# Minibinder variants against a heptose bisphosphate phosphatase

The target is D-glycero-alpha-D-manno-heptose-1,7-bisphosphate 7-phosphatase from Dermacoccus.

Target sequence: MSPDPSGRTHTRLPHPEAGAPYDVVLLDRDGTLNALAPGYRTPDDFALLPGAVDAVARLSAAGCAIVVVTNQQGLATGRLTWAQLSAVNARLIAEVEAAGGRIDDVRLCPHAADTCACRKPAPGLLSALFDDNPHVARERSVMVGDAATDAAAAAAAGVRFVRCEPTIGLAGVVDSLLDDETGTIPSRW

Starting binder sequence: MTPKERLDQLLEKFFASDDAVKDFTTEDLDELEELAKQFPDNPALSASAASFVRYFIDFAREEKAKQ

Predicted complex (target, then binder):
């Protein structure tokens, strides 16, 4: 079996834990984990939303694998550097780990609009995750995001979607996900 | 320089660069790819999913191929 033709080597997701309500919870970053603001998130203006880190830790404690799925076209336009993005993601991961949770993978699209198959609302980031991890199931997974593009990517990938509304926040979404012990919560936008 | 030290050098270059795609040669990308596989627990890599460096390498190769 030859390596991934794209040259990618990805950390494989953990096998689903017995009793976990979901194999994978996919999370948008901007607007779900961190506050929206004009422009691109750099280390100086990156702000985690209240309760977001603890919500991720609750999903980890329940045995779910956690994957961040994010569009980052600032990399293609040059308005965001790779070092800036890496620092923001490293801070997010460190905060989650300090709370006892984990982020098992980060999937990102660095492309400008209309130049790729991975940028949400296209399903490519989600489809590639499941192709790379045949031990986890789309039907036992859910995507959480605040934008219509997240919902569209999830639908196209055959993954349930739950909207992270500002008034509920990720903590409220996680309350609902963990109350659904069978992992059968229907998609909602 | 040891392979571990070379990886640290490449990662230092990455974090110091305002335009990493321009600053990394094809040889730098090849070395980064190989060394990141050898030392997956490097602190500058292990704080995030191992795939982050992969996304940079793939994107940089794509951009260079447009030349």
């Amino acid at each position: 079996m030859s390596p991934d033709p794209s040259g990618r080597t990805h950390t494989r997701l953990p096998h689903p834990e017995a009793g976990a309500p979901y194999d994978v919870v996919l999370l948008d970053r901007d607007g779900t984990l961190n506050a929206l603001a004009p422009g691109y998130r750099t280390p100086d203006d990156f702000a985690l939303l209240p309760g977001a880190v603890d919500a991720v830790a609750r999903l980890s404690a329940a045995g779910c694998a956690i994957v961040v799925v994010t569009n980052q076209q600032g990399l293609a336009t040059g308005r965001l550097t790779w070092a800036q993005l890496s620092a923001v993601n490293a801070r997010l991961i460190a905060e989650v780990e300090a709370a006892g949770g984990r982020i098992d993978d980060v999937r990102l699209c660095p492309h400008a609009a209309d130049t790729c198959a991975c940028r949400k609302p296209a399903p490519g980031l989600l489809s590639a995750l499941f192709d790379d991890n045949p031990h986890v199931a789309r039907e036992r997974s859910v995507m959480v995001g605040d934008a219509a593009t997240d919902a569209a990517a999830a639908a196209a990938a055959g993954v349930r979607f739950v909207r992270c509304e500002p008034t509920i926040g990720l903590a409220g979404v996680v309350d609902s996900l963990l109350d659904d012990e069978t992992g059968t919560i229907p998609s909602r936008w | 320089m040891t392979p571990k030290e070379r990886l640290d050098q490449l990662l230092e270059k990455f974090f110091a660069s305002d335009d990493a795609v321009k600053d990394f040669t094809t040889e730098d990308l090849d070395e980064l790819e190989e060394l990141a596989k050898q030392f997956p627990d490097n602190p500058a890599l292990s704080a995030s999913a191992a795939s982050f460096v992969r996304y940079f390498i793939d994107f940089a190769r794509e951009e260079k191929a447009k030349q």

All structures and binding effects described here are computed predictions, not laboratory measurements.

## The loop and the helical face

Problem: The binder's loop residue Ser46 has no lasting contact with the target. What does S46R do?

Solution: Predicted affinity is higher, and this variant becomes the parent sequence, the base for further edits. Arg46 makes no lasting contact either, so the effect may be indirect: binder Ser48 gains a hydrogen bond to target Ser86, and binder Ala50 meets target Thr11.

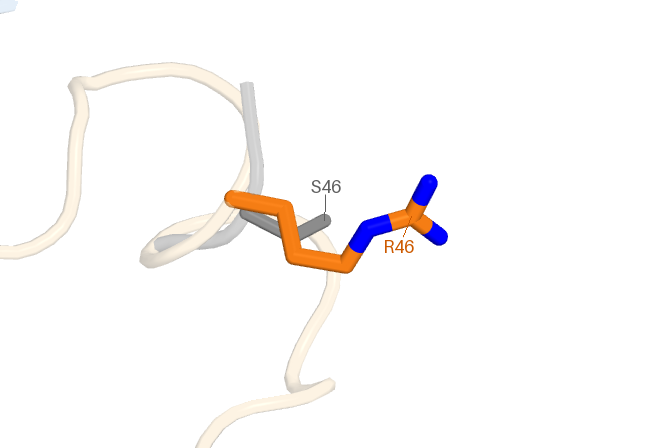
S46R, with the old side chain gray and the new one orange; no target residue, otherwise blue, is near enough to appear. Only one of the repeated predictions is pictured each time, with dashes for its possible hydrogen bonds; a bond that most other predictions lack is treated as absent in the text.

Problem: Binder Lys37, in helix 2, rests on target Thr9, and binder Tyr55, in helix 3, on target Trp82, Arg107 and Leu108. How do K37Q and Y55L fare together?

Solution: The variant is expected to be a weaker binder and is dropped. Leu55 touches target Trp82, Leu108 and Pro110, while Gln37 lets go of the target. That loss may be the cost, though neither edit is isolated.

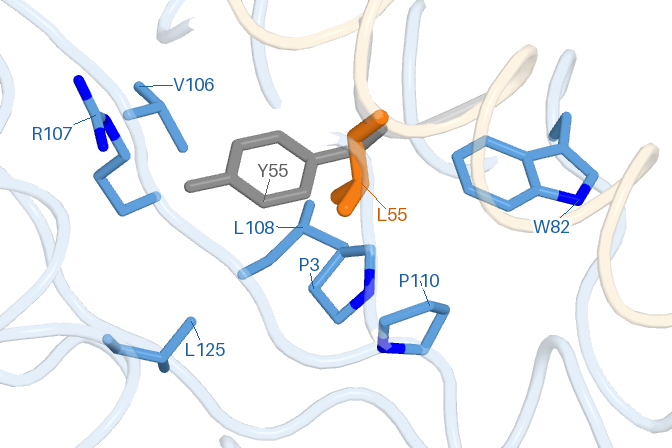
Y55L near target Trp82, Arg107, Leu108 and Pro110.

Problem: Phe15, in the binder's helix 1, lies against target Ser86. What follows from F15L?

Solution: The edit is predicted to be neutral and is not kept. Leu15 only grazes target Ala83 and Ser86, suggesting that the ring contributes little.

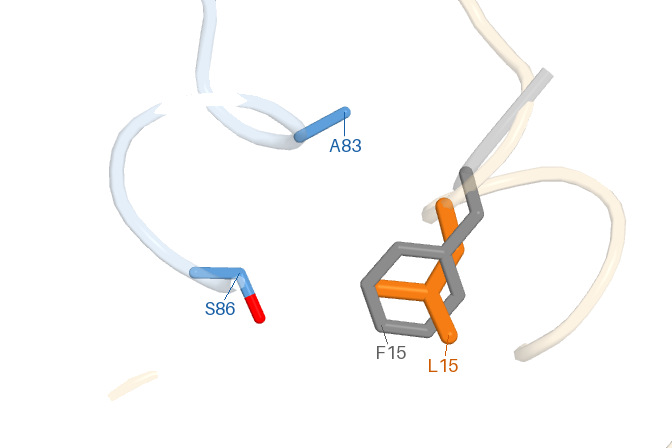
F15L beside target Ala83 and Ser86.

Problem: Binder Phe52, in helix 3, nestles among target Trp82, Leu85, Ser86 and Leu108. What happens when F52Y adds a hydroxyl?

Solution: It is predicted to be severely damaging, so the parent sequence stands. Tyr52 keeps those neighbors and hydrogen-bonds to the target backbone, but binder Ser48, Ala49 and Ala50 lose contacts. Accommodating the longer side chain may displace that segment.

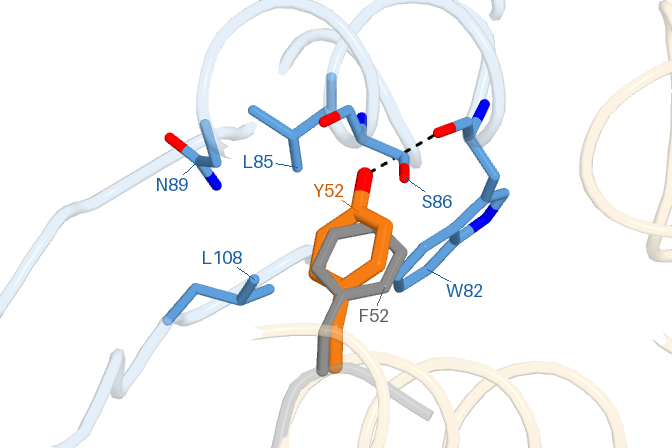
F52Y among target Trp82, Leu85, Ser86 and Leu108.

Problem: In the binder's helix 3, Arg54 touches target His10 near the similarly charged target Arg107, and Phe56 leans on target Trp82. What do R54Q and F56L do?

Solution: Predicted affinity is much lower, and both are discarded. The binder shifts, Gln54 merely brushes target Arg8 and His10, and binder Leu56 and Tyr55 are both off target Trp82. Lost packing probably outweighs any relief of charge repulsion.

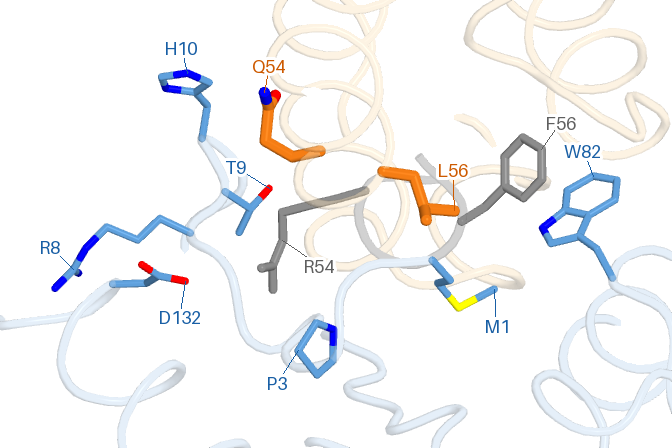
R54Q and F56L with target Arg8, His10 and Trp82.

Problem: Ala47, in the binder's loop, lightly touches target Asn89, Ala90 and Ile93. How does A47I compare?

Solution: The edit is predicted to destabilize the complex greatly and is rejected. The binder cannot be placed reliably, so contacts offer no explanation.

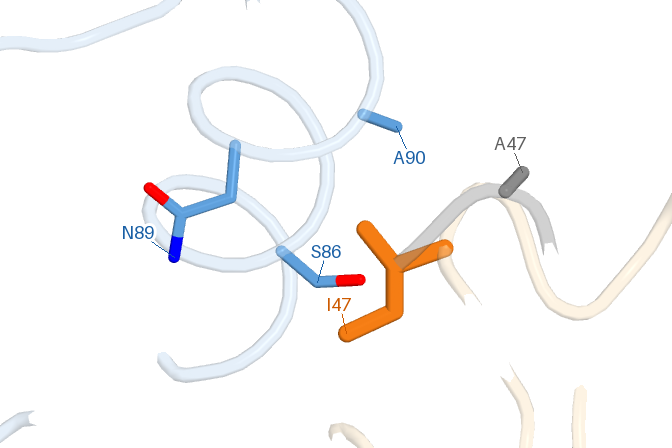
A47I near target Ser86, Asn89 and Ala90.

## Helix 3 beside target Trp82 and Leu108

Problem: Binder Tyr55 still covers target Trp82, Arg107 and Leu108. What is the effect of Y55T?

Solution: It is predicted to be beneficial and joins the parent sequence. Thr55 contacts target Trp82, Leu108 and Pro110, and binder Ser51 gains a hydrogen bond to target Arg107. A compact side chain may let the helix seat better. Leucine reaches the same residues, so the earlier pair's setback could reflect either its shape or K37Q.

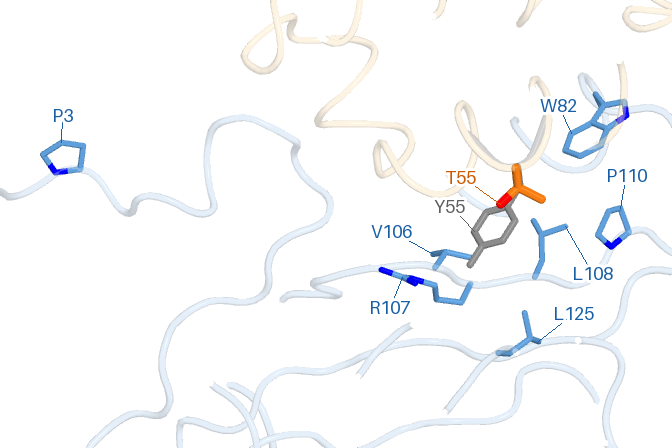
Y55T near target Trp82, Arg107, Leu108 and Pro110.

Problem: Binder Phe56 sits against target Trp82. What results from F56N?

Solution: This variant is expected to be a far weaker binder and is set aside. Asn56 touches the tryptophan and even hydrogen-bonds to it, but a small amide apparently cannot replace a broad nonpolar ring.

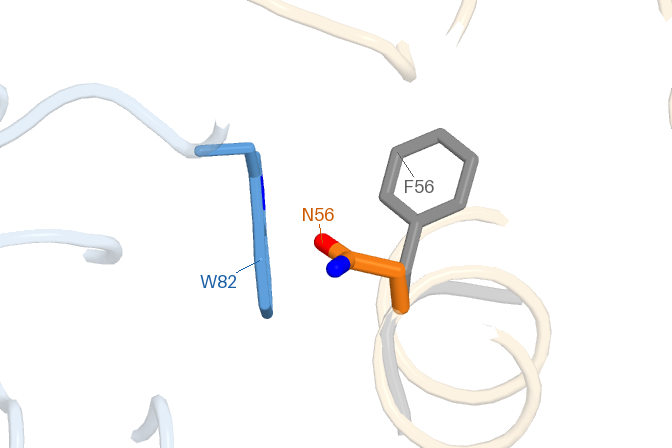
F56N beside target Trp82.

Problem: The binder's loop residue Ser48 now lacks a steady partner, while its Phe52 contacts target Trp82, Leu85, Ser86 and Leu108. What do S48G and F52Q bring?

Solution: Together they are predicted to stabilize the complex, and both are carried forward. Gln52 hydrogen-bonds to target Asn89 and lies against target Val106 and Leu108. Gly48 skims the target around Asp105, binder Ala47 settles on target Ile93, and binder Ser51 bonds to the backbone of target Thr11. Glycine's backbone freedom and a flexible amide may allow a closer fit, but their shares cannot be separated.

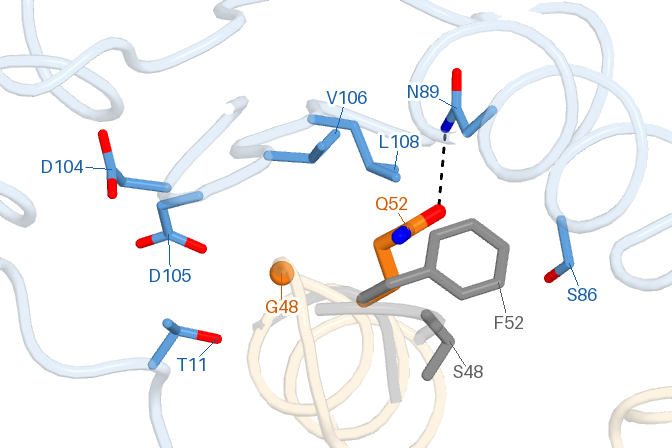
F52Q and S48G with target Thr11, Asn89, Asp105, Val106 and Leu108.

## The target's N-terminal loop and the Trp82 patch

Problem: In the binder's helix 3, Ala50 grazes target Thr9, His10 and Thr11, and Arg54 rests on the first two. How does pairing A50R with R54F turn out?

Solution: Predicted affinity is about the same, and the parent sequence stays. Arg50 bonds to the backbone of target Arg8 and Thr9 and touches target His10, while Phe54 meets target Thr9. Binder Thr55 leaves target Trp82, so gains and losses may cancel.

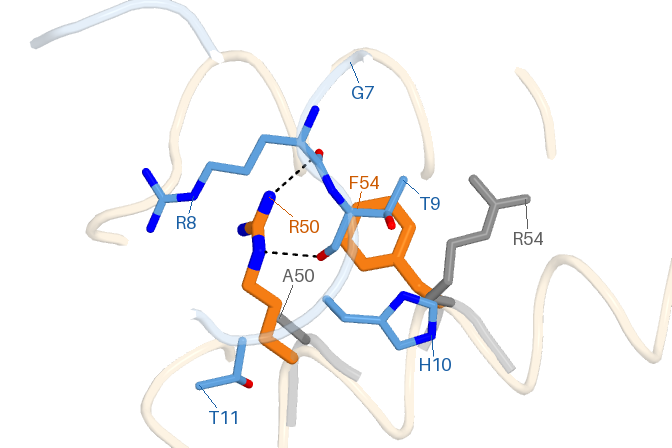
A50R and R54F along target Arg8, Thr9 and His10.

Problem: Binder Ala47 touches target Ile93, and binder Phe56 touches target Trp82. What about A47W with F56M?

Solution: The pair is predicted to be deleterious and is dropped. Trp47 contacts target Arg102 instead, and Met56 reaches target Leu75 and Trp82. Binder Thr55 and Phe59 lose that tryptophan, which new helix 1 contacts seemingly fail to offset. Either edit could be responsible.

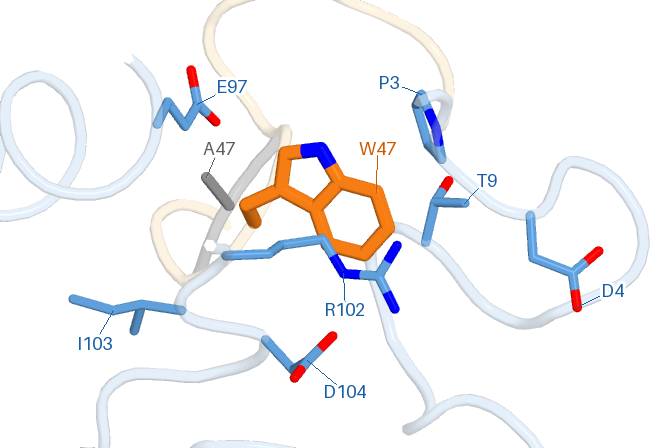
A47W near target Glu97, Arg102 and Ile103.

Problem: F56K puts lysine in place of the binder ring that leans on target Trp82. What follows?

Solution: Predicted affinity is far lower, and the edit is rejected. Lys56 still reaches the tryptophan, but binder Phe14 and Thr55 no longer do. A charge probably disrupts this largely nonpolar cluster.

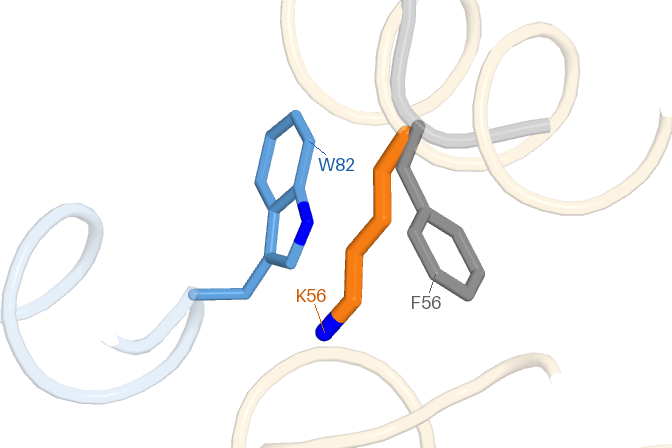
F56K beside target Trp82.

## The binder's loop and the ends of helix 3

Problem: The binder's loop residue Ala44 has no regular target partner. What does A44R do?

Solution: It is predicted to be tolerated, without gain, and is not adopted. Arg44 also finds no partner, presumably staying in solvent.

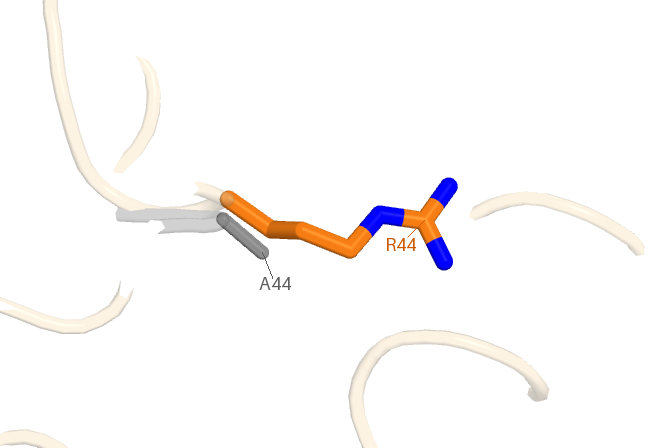
A44R, with no target residue close enough to show.

Problem: Binder Ser51, in helix 3, hydrogen-bonds to target Asp105 and the target's Thr11 backbone, and binder Phe56 adjoins target Trp82. How do S51I and F56Q fare?

Solution: They are predicted to be highly damaging, and neither is kept. Ile51 touches target Arg107 but has no hydroxyl for the old bonds. Gln56 stays on target Trp82, while binder Phe14 comes away. Both edits plausibly cost something, although losing the ring might be enough.

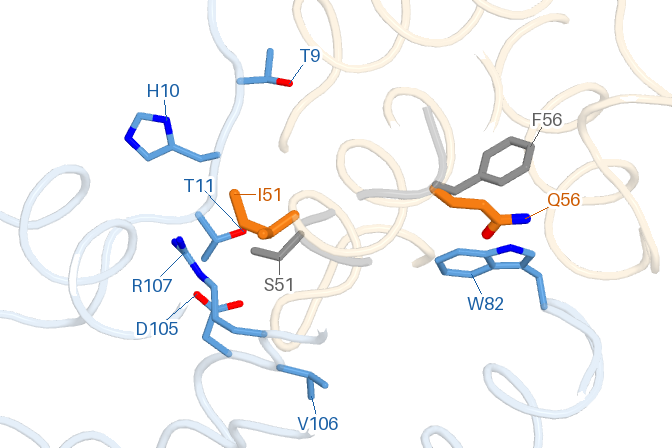
S51I and F56Q with target Thr11, Trp82, Asp105 and Arg107.

Problem: Binder Arg54 lies on target Thr9 and His10. Farther along helix 3, binder Phe59 fits among target Leu75, Ala76, Trp82, Pro110 and His111. What comes of R54E with F59K?

Solution: The variant is expected to be a much weaker binder and is discarded. The binder moves, Glu54 scarcely reaches target Thr9, Lys59 has no lasting contact, and binder Gln52 loses its bond to target Asn89. Vacating the mostly hydrophobic pocket is a likely cause, though the charge reversal may contribute.

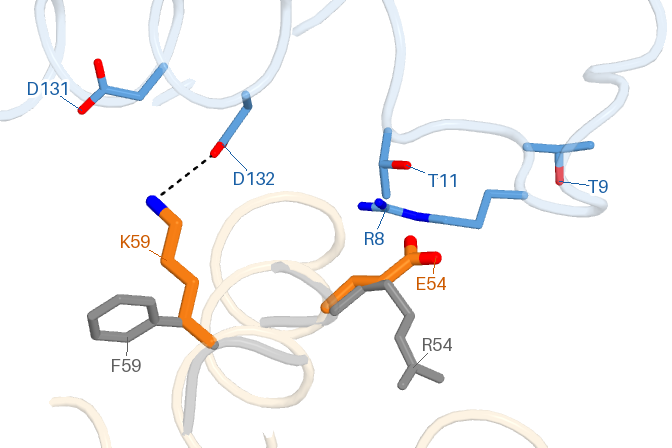
F59K and R54E, with the old binder overlaid on the new pose, near target Arg8, Thr9, Asp131 and Asp132.

## The whole interface

The best design carries S46R, S48G, F52Q and Y55T. Its interface is modelled with confidence, and its predicted affinity is far higher than the starting binder's.

Final sequence: MTPKERLDQLLEKFFASDDAVKDFTTEDLDELEELAKQFPDNPALRAGAASQVRTFIDFAREEKAKQ

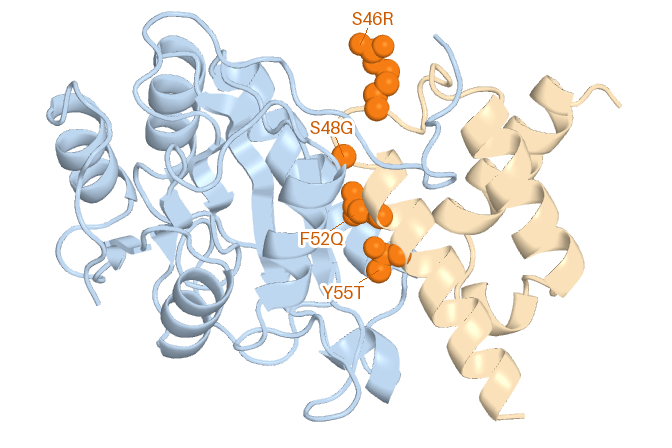
The final complex, with the target pale blue, the binder pale orange and side chains that differ from the start as orange spheres.

The predictions favor a nonpolar cluster around target Trp82, built from binder Phe14, Phe56 and Phe59 with a compact Thr55 alongside. The case is clearest for phenylalanine at binder position 56, since every variant replacing it has lower predicted affinity.

Around this cluster, they favor hydrogen-bonding side chains: binder Ser51 for target Thr11 and Asp105, and binder Gln52, accompanied by Gly48, for target Asn89. Binder Lys37 and Arg54 hold the target's N-terminal loop, and binder Glu62, never varied, bonds to target His111. In the binder's loop, Arg46 appears to help indirectly, and position 47 does best as alanine.

The binder changes to avoid, by these predictions, are bulk at 47, tyrosine at 52, polar or charged residues at 56 and, on evidence from paired edits only, isoleucine at 51 and lysine at 59.